The target is PurS, a subunit of phosphoribosylformylglycinamidine synthase, from the Terrabacteria group.

Target sequence: MSIEFRFAVNVLPKPGILDPQGRAVEGSLAHLSIEGVTGVRVGRRVELTVAAEDEGAARAVVERLAGELLSNPLIEAFGVELLGATSSTTSAGSPTAAAPTTSTGQAGR

Starting minibinder sequence: GKRFTYEAMGETFTFEYDPNDDLAFINIQLDMADRLAAVVEARVEKLVKKYGLNKEQRWEAEYEERMKMAEDFEEFEKGLDEHLANQ

Predicted starting complex, target first:
């Protein structure tokens, strides 16, 4: 029996790593008369589905994938966000309703 | 339109823009940031293939190339500011 869990992995440059895309956005704010915005970071969002016994098992798989493949721990941090869950085509039993959790990836820290 | 040319990471980048476009500065900076990121990816892939880098070695190569990109982008910003100030 498995449940299909949908996740997003958001990968962003670590603080202290220059992010030219974020810096370009910040440098442009005066041209739009926007004040009070700092710390713009531009990254990647990877959405994926994991079949697993429960949310905890699914999240563990996603966090391993995020830390081992989807991010470079020397320059990036990641966060994992549950988007939803559905029964698979081999479904059995109701899944526990997924609750939002805050999970900060520990790439390099 | 006007033209701005900049050299970084062994590449030549040319930007054509309308000097009356209020968004020219923004668009040029975003375009350059994207293009430098693509150069970093290509250079890292070339190193991976040439030397058969493992995962950790790839991470180090990405870090090093990213640092070069960051310095080049800072110089690019200064060059763009000077160019626009003279237009």
């Amino acid at each position: 029996m498995s449940i299909e869990f949908r996740f997003a992995v958001n990968v962003l440059p670590k603080p202290g790593i220059l992010d030219p895309q974020g810096r370009a956005v910040e440098g442009s704010l005066a041209h739009l008369s926007i004040e009070g915005v700092t710390g713009v970071r531009v990254g990647r969002r990877v959405e994926l589905t994991v079949a697993a016994e429960d949310e905890g098992a699914a999240r563990a798989v996603v966090e391993r994938l995020a830390g081992e493949l989807l991010s470079n721990p020397l320059i990036e941090a990641f966060g994992v966000e549950l988007l939803g869950a559905t029964s698979s085509t081999t479904s059995a039993g109701s899944p526990t309703a997924a609750a939002p959790t805050t999970s900060t990836g520990q790439a390099g820290r | 339109g006007k033209r701005f040319t900049y050299e970084a990471m062994g590449e030549t980048f040319t930007f054509e823009y309308d000097p009356n476009d209020d968004l020219a500065f923004i668009n040029i900076q975003l375009d350059m940031a994207d293009r430098l990121a693509a150069v970093v990816e290509a250079r890292v892939e070339k190193l991976v293939k040439k030397y058969g880098l493992n995962k950790e070695q790839r991470w180090e190569a990405e870090y090093e190339e990213r640092m070069k990109m960051a310095e080049d982008f800072e110089e690019f910003e200064k060059g763009l500011d000077e160019h626009l100030a003279n237009q």

All structures and binding outcomes here are computed predictions rather than measurements.

## Mutant 1: Y63F

Y63F is predicted to leave binding essentially unchanged, so the starting design remains the parent sequence. On the binder's second helix, tyrosine and phenylalanine both rest against the target's L74 and I75. The hydroxyl seems to add little at this hydrophobic loop patch.

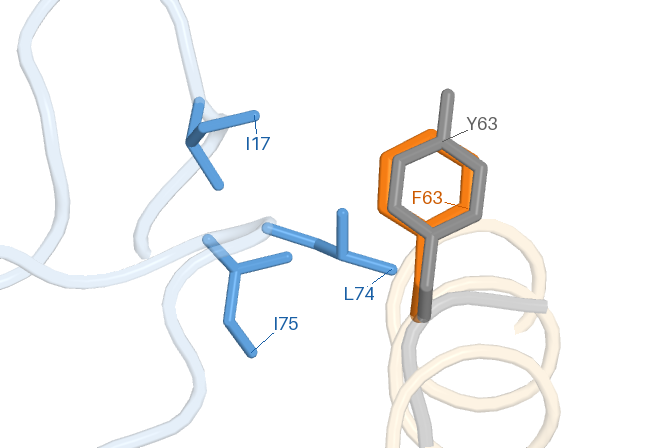
Y63F beside target I17, L74 and I75, with the old side chain in gray, the new one in orange and target residues in blue. Only one of the repeated predictions is pictured each time, with dashes for its possible hydrogen bonds; the discussion ignores those that don't recur across predictions.

## Mutant 2: I26L

I26L is predicted to strengthen binding and joins the parent sequence. Isoleucine, on the binder's first helix, touches target S28, while leucine also reaches V25. Nearby, binder F25 gains contact with target S28, and binder L30 with target Q21. Moving the side chain's branch away from the backbone may let the helices fit together better.

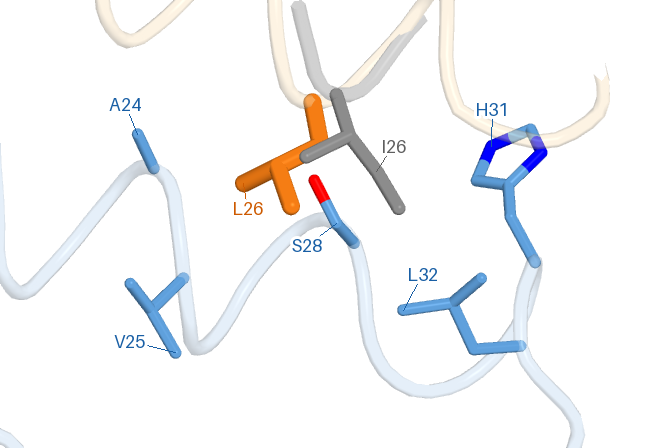
I26L with target A24, V25, S28, H31 and L32.

## Mutant 3: F25V

Predicted binding holds steady with F25V, and the parent sequence keeps F25. This first-helix ring lies against target S28 and H31, which the smaller valine only grazes. Those contacts apparently contribute little.

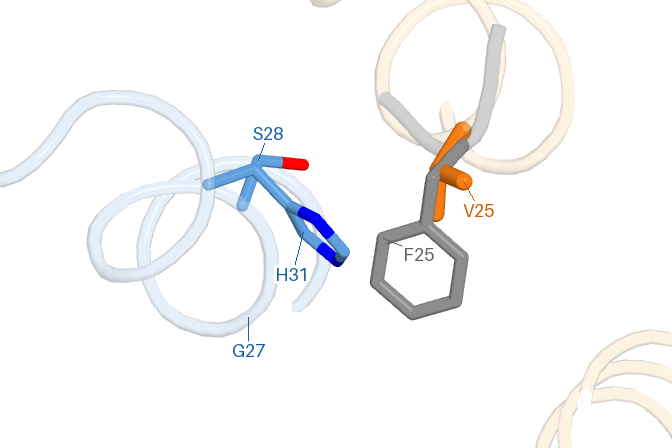
F25V with target G27, S28 and H31.

## Mutant 4: Y63V

Y63V is predicted to weaken binding and is dropped. Valine still meets target L74 and I75, so the contact partners alone don't explain the loss. Since phenylalanine is tolerated, a reasonable inference is that an aromatic ring covers this patch better than a short, branched side chain.

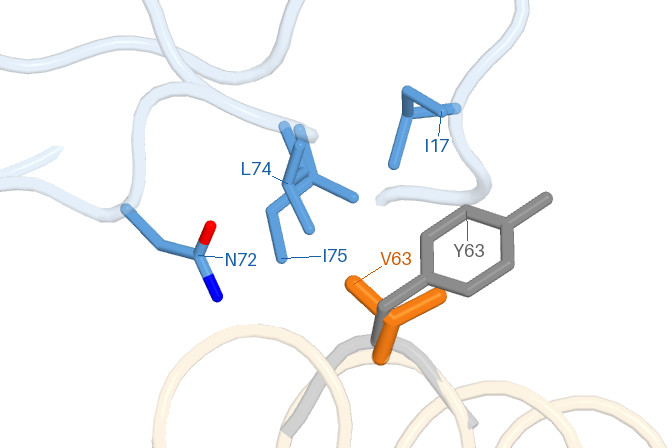
Y63V with target I17, N72, L74 and I75.

## Mutant 5: W59S

W59S is predicted to weaken binding greatly, so W59 stays. On the second helix, the tryptophan lies across target N72, P73 and L74 and has a backbone hydrogen bond to N72. Serine preserves that bond but loses the packing, and added contact between binder K55 and target E68 does not compensate. The broad indole surface is probably what matters.

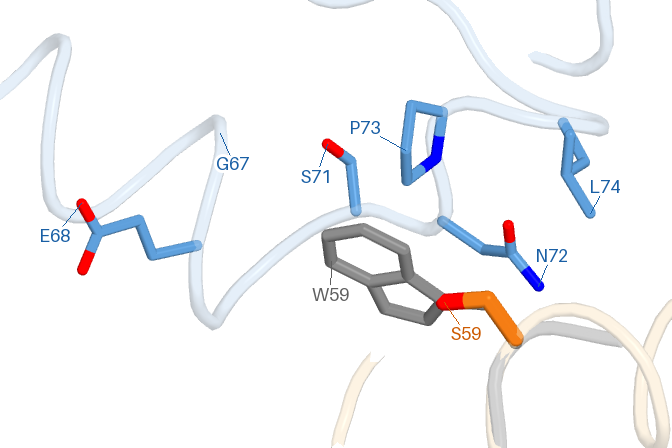
W59S with target E68, N72, P73, L74 and their neighbors.

## Mutant 6: D34F

With D34F, predicted binding is far weaker, and the mutation is discarded. The first-helix aspartate hydrogen bonds to target Q21, whereas the mutant cannot be placed reliably against the target. Replacing a small polar partner with a bulky ring could disrupt the fit, but without a dependable structure that is speculation.

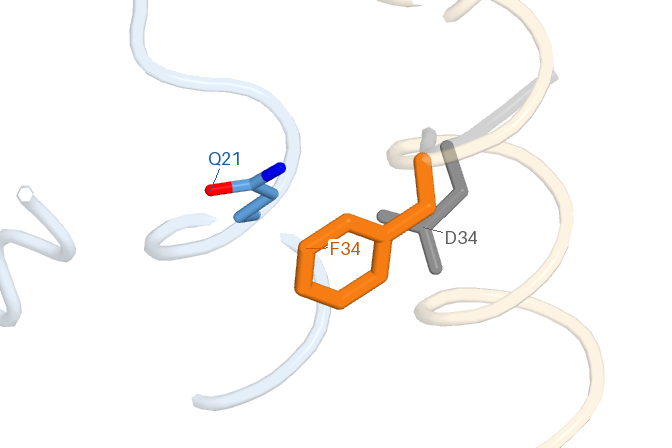
D34F with target Q21.

## Mutant 7: K55Y

K55Y is predicted to weaken binding, leaving the parent sequence as it is. The lysine, on the second helix, forms a salt bridge with target E68. Tyrosine carries no positive charge and finds no consistent contact of its own, so the lost charge pair is the likely cause.

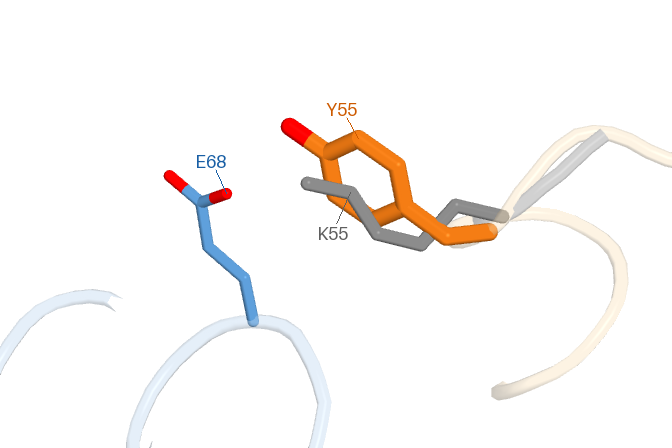
K55Y with target E68.

## Mutant 8: E62N

A large drop in predicted binding follows E62N, which is not kept. Both glutamate and asparagine hydrogen bond to target N72 from the second helix, so the contacts leave the drop unexplained. Glutamate's extra reach or its charge may matter beyond simply making the bond.

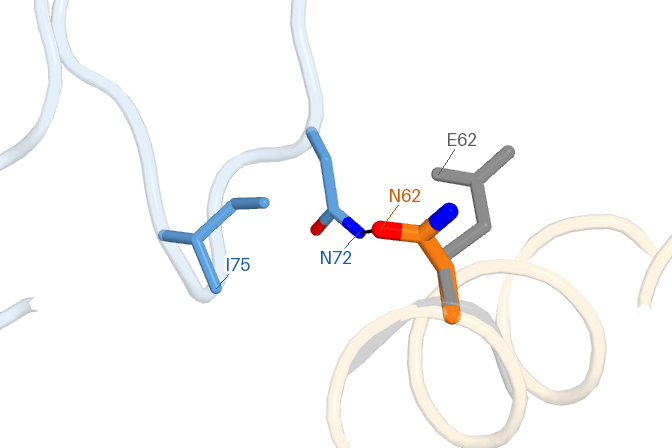
E62N with target N72 and I75.

## Mutant 9: R66Y

R66Y is predicted to strengthen binding, and the parent sequence now carries I26L/R66Y. The second-helix arginine hydrogen bonds to the backbone of target L18. Tyrosine keeps that bond and also settles against target I17 and I75, while binder E74 gains contact with L18. A ring tipped with a hydroxyl seems well suited to a site where hydrophobic side chains flank an available backbone group.

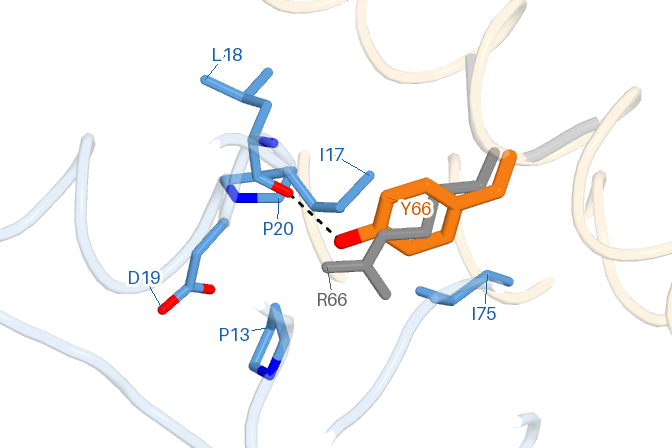
R66Y with target I17, L18, I75 and their neighbors.

## Mutant 10: L26N

L26N is predicted to weaken binding, so leucine is retained. Leucine touches target A24, V25 and S28, while asparagine sits against G27 and S28. Its binder neighbors rearrange too: F25 loses target G27 and S28, and L23 trades target L32 for H31. New contacts from binder A33 and E74 to target Q21 and R23, respectively, don't make up the difference. This stretch of target helix appears to prefer a nonpolar partner.

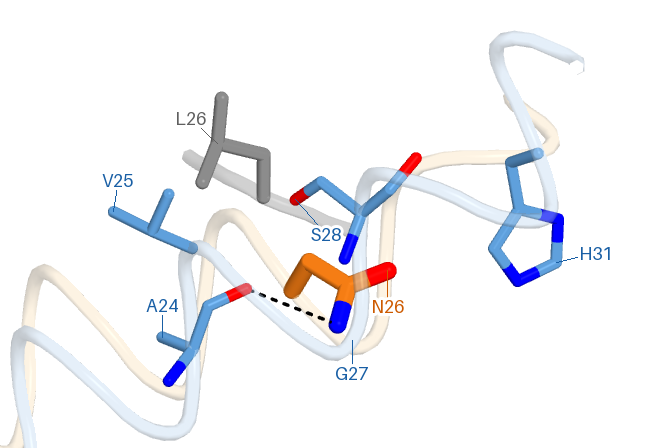
L26N with target A24, V25, G27, S28 and H31.

## Mutant 11: Y63F

On the updated parent sequence, Y63F again makes little difference to predicted binding and is not adopted. Either ring contacts target L74 and I75, supporting the idea that the hydroxyl is dispensable. Binder E74 loses its contact with target L18 at no evident cost.

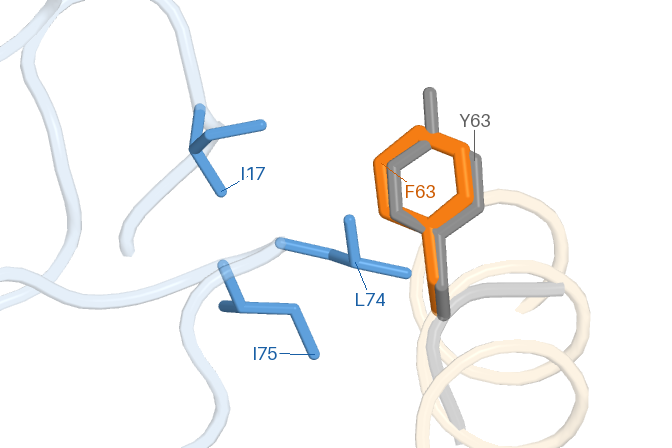
Y63F with target I17, L74 and I75.

## Mutant 12: Y66L

Binding is predicted to weaken with Y66L, so tyrosine stays. Leucine still touches target I75 but gives up I17 and cannot hydrogen bond to the L18 backbone. Binder Y63 picks up target I17, while binder E74 loses L18. Hydrophobic character alone seems insufficient at position 66.

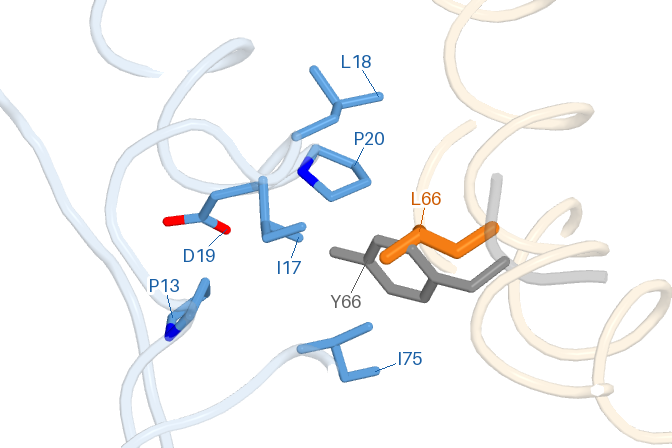
Y66L with target I17, L18, I75 and their neighbors.

## Mutant 13: Y66K

Y66K is also predicted to weaken binding and is set aside. Lysine reaches target I17 and I75, as tyrosine does, but makes no bond to the L18 backbone, and binder E74 again loses L18. Together with arginine and leucine, this suggests that tyrosine's advantage lies in supplying the packing and the hydrogen bond at once.

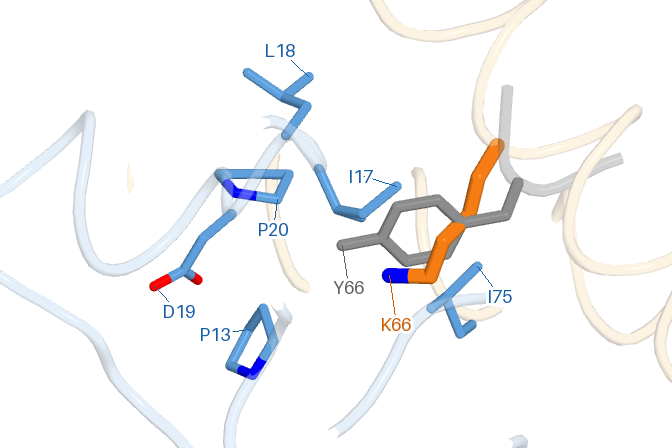
Y66K with target I17, L18, I75 and their neighbors.

## Mutant 14: E77K

E77K leaves predicted binding about where it is, and the parent sequence keeps E77. The second-helix glutamate rests against target R23 and forms a salt bridge with it. Lysine puts a like charge nearby but hydrogen bonds to that arginine's backbone. Meanwhile binder E74 takes up a salt bridge with target R23, and binder A33 loses target P20. The substitute charge pair may cushion the reversal.

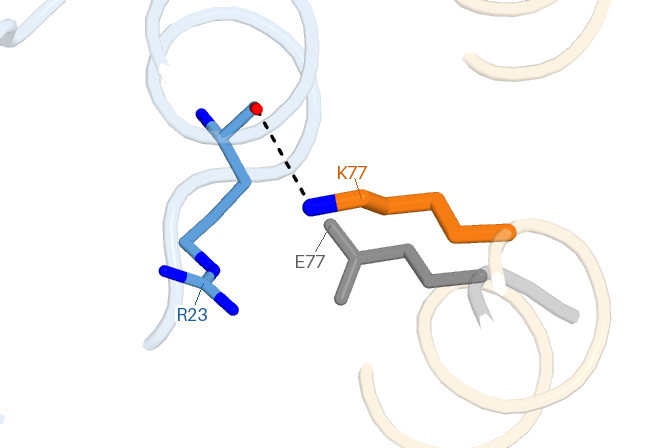
E77K with target R23.

## Mutant 15: F73K

F73K is predicted to weaken binding sharply and is rejected. From the second helix, both side chains contact target L18 and P20. Binder Y66 gains packing against L18 as binder E74 loses it, but these shifts hardly explain so large an effect. More likely, it is costly to replace an aromatic ring with a charged side chain on this nonpolar surface.

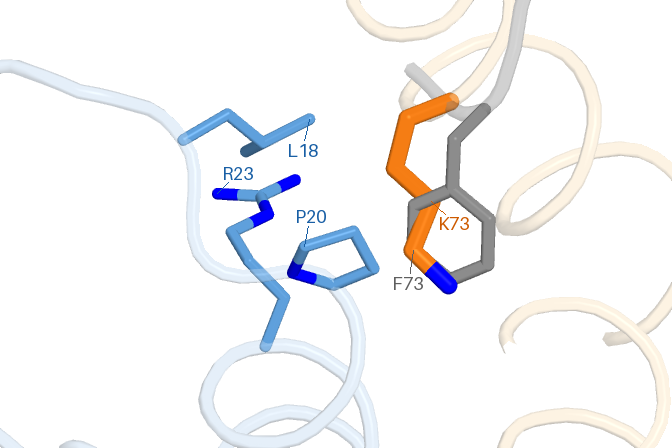
F73K with target L18, P20 and R23.

## Mutant 16: E62M

For E62M the prediction is weaker binding, so glutamate remains. Methionine only brushes target N72 and I75, and the hydrogen bond to N72 disappears. A side chain of roughly similar length apparently cannot stand in for the carboxylate.

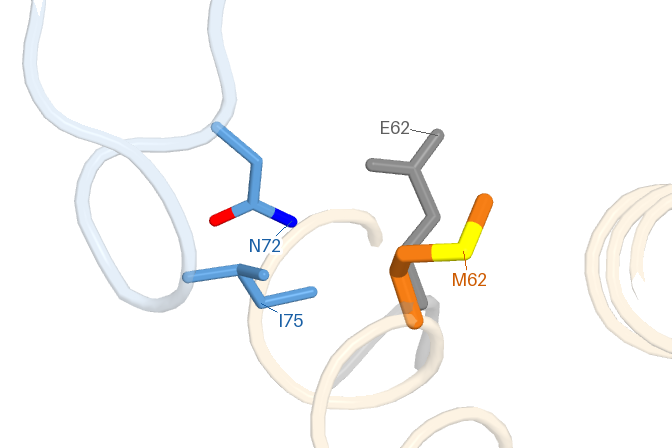
E62M with target N72 and I75.

## Mutant 17: L23V

L23V has no appreciable effect on predicted binding and is not carried forward. Binder L23 sits in a loop and touches target L32, whereas valine has no persistent contact with the target. This interaction looks expendable.

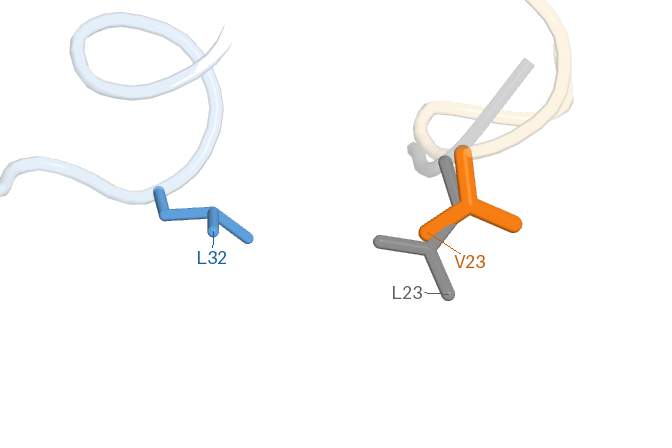
L23V with target L32.

## Mutant 18: E62I

E62I is predicted to weaken binding severely, and the parent sequence is unchanged. Isoleucine skims target N72 without hydrogen bonding to it, and a new backbone hydrogen bond between binder L26 and target S28 offers no rescue. Asparagine and isoleucine both lose more than the longer methionine, hinting that this position needs reach as well as glutamate's polar end.

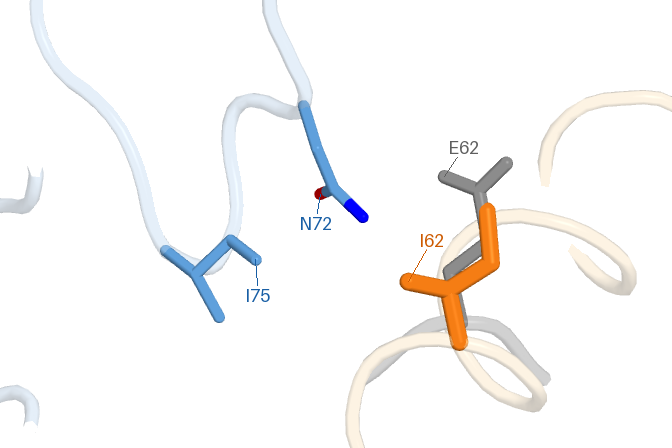
E62I with target N72 and I75.

## Mutant 19: Q29G

Q29G is predicted to strengthen binding and is kept. The first-helix glutamine touches target A24 and hydrogen bonds to S28, while glycine makes only glancing contact with A24. Binder E74 gains a salt bridge with target R23, and binder D34 loses its hydrogen bond to target Q21. These contacts don't clearly explain the gain, especially as glycine usually destabilizes helices. Removing the side chain may let the binder settle more comfortably against the target helix.

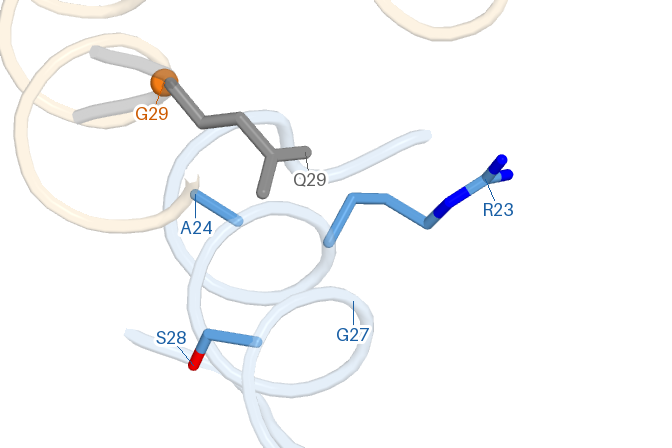
Q29G with target R23, A24, G27 and S28.

## Final design and target preferences

The best design overall is I26L/Q29G/R66Y, predicted to bind far more strongly than the starting design, with a confidently modelled interface.

Final sequence: GKRFTYEAMGETFTFEYDPNDDLAFLNIGLDMADRLAAVVEARVEKLVKKYGLNKEQRWEAEYEEYMKMAEDFEEFEKGLDEHLANQ

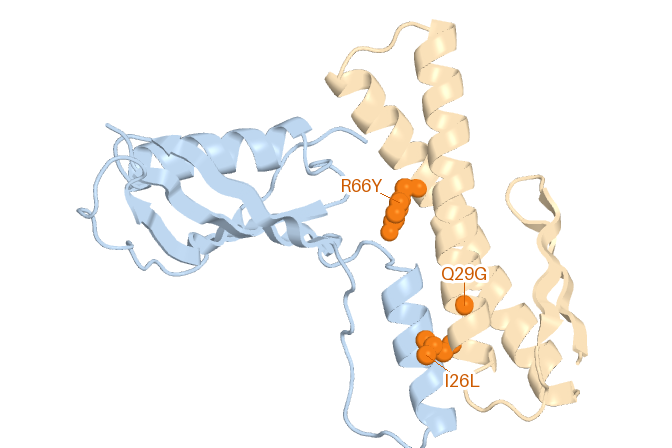
The final complex, with the target in pale blue, the binder in pale orange and the changes I26L/Q29G/R66Y as orange spheres.

The predictions favor a row of aromatic side chains along the binder's second helix. W59 covers the target around N72 and P73, tyrosine or phenylalanine at 63 covers target L74 and I75, and F73 sits against target P20. At 66, tyrosine does best of the residues tried, contacting target I17 and I75 while bonding to the L18 backbone. Alongside these rings, the preferred polar residues are lysine at 55, paired with target E68, and glutamate at 62, bonded to target N72.

On the first helix, the predictions favor leucine at 26, against target A24, V25 and S28, and glycine over glutamine at 29. Binder positions 23, 25 and 77 tolerate the substitutions tried, even though each touches the target.

The changes to avoid, by these predictions, are shrinking the rings at 59 or 63, placing lysine at 73 or asparagine at 26, and giving up K55, E62 or Y66. A bulky ring at 34 is also strongly disfavored, even though the final design does without the hydrogen bond from D34 to target Q21.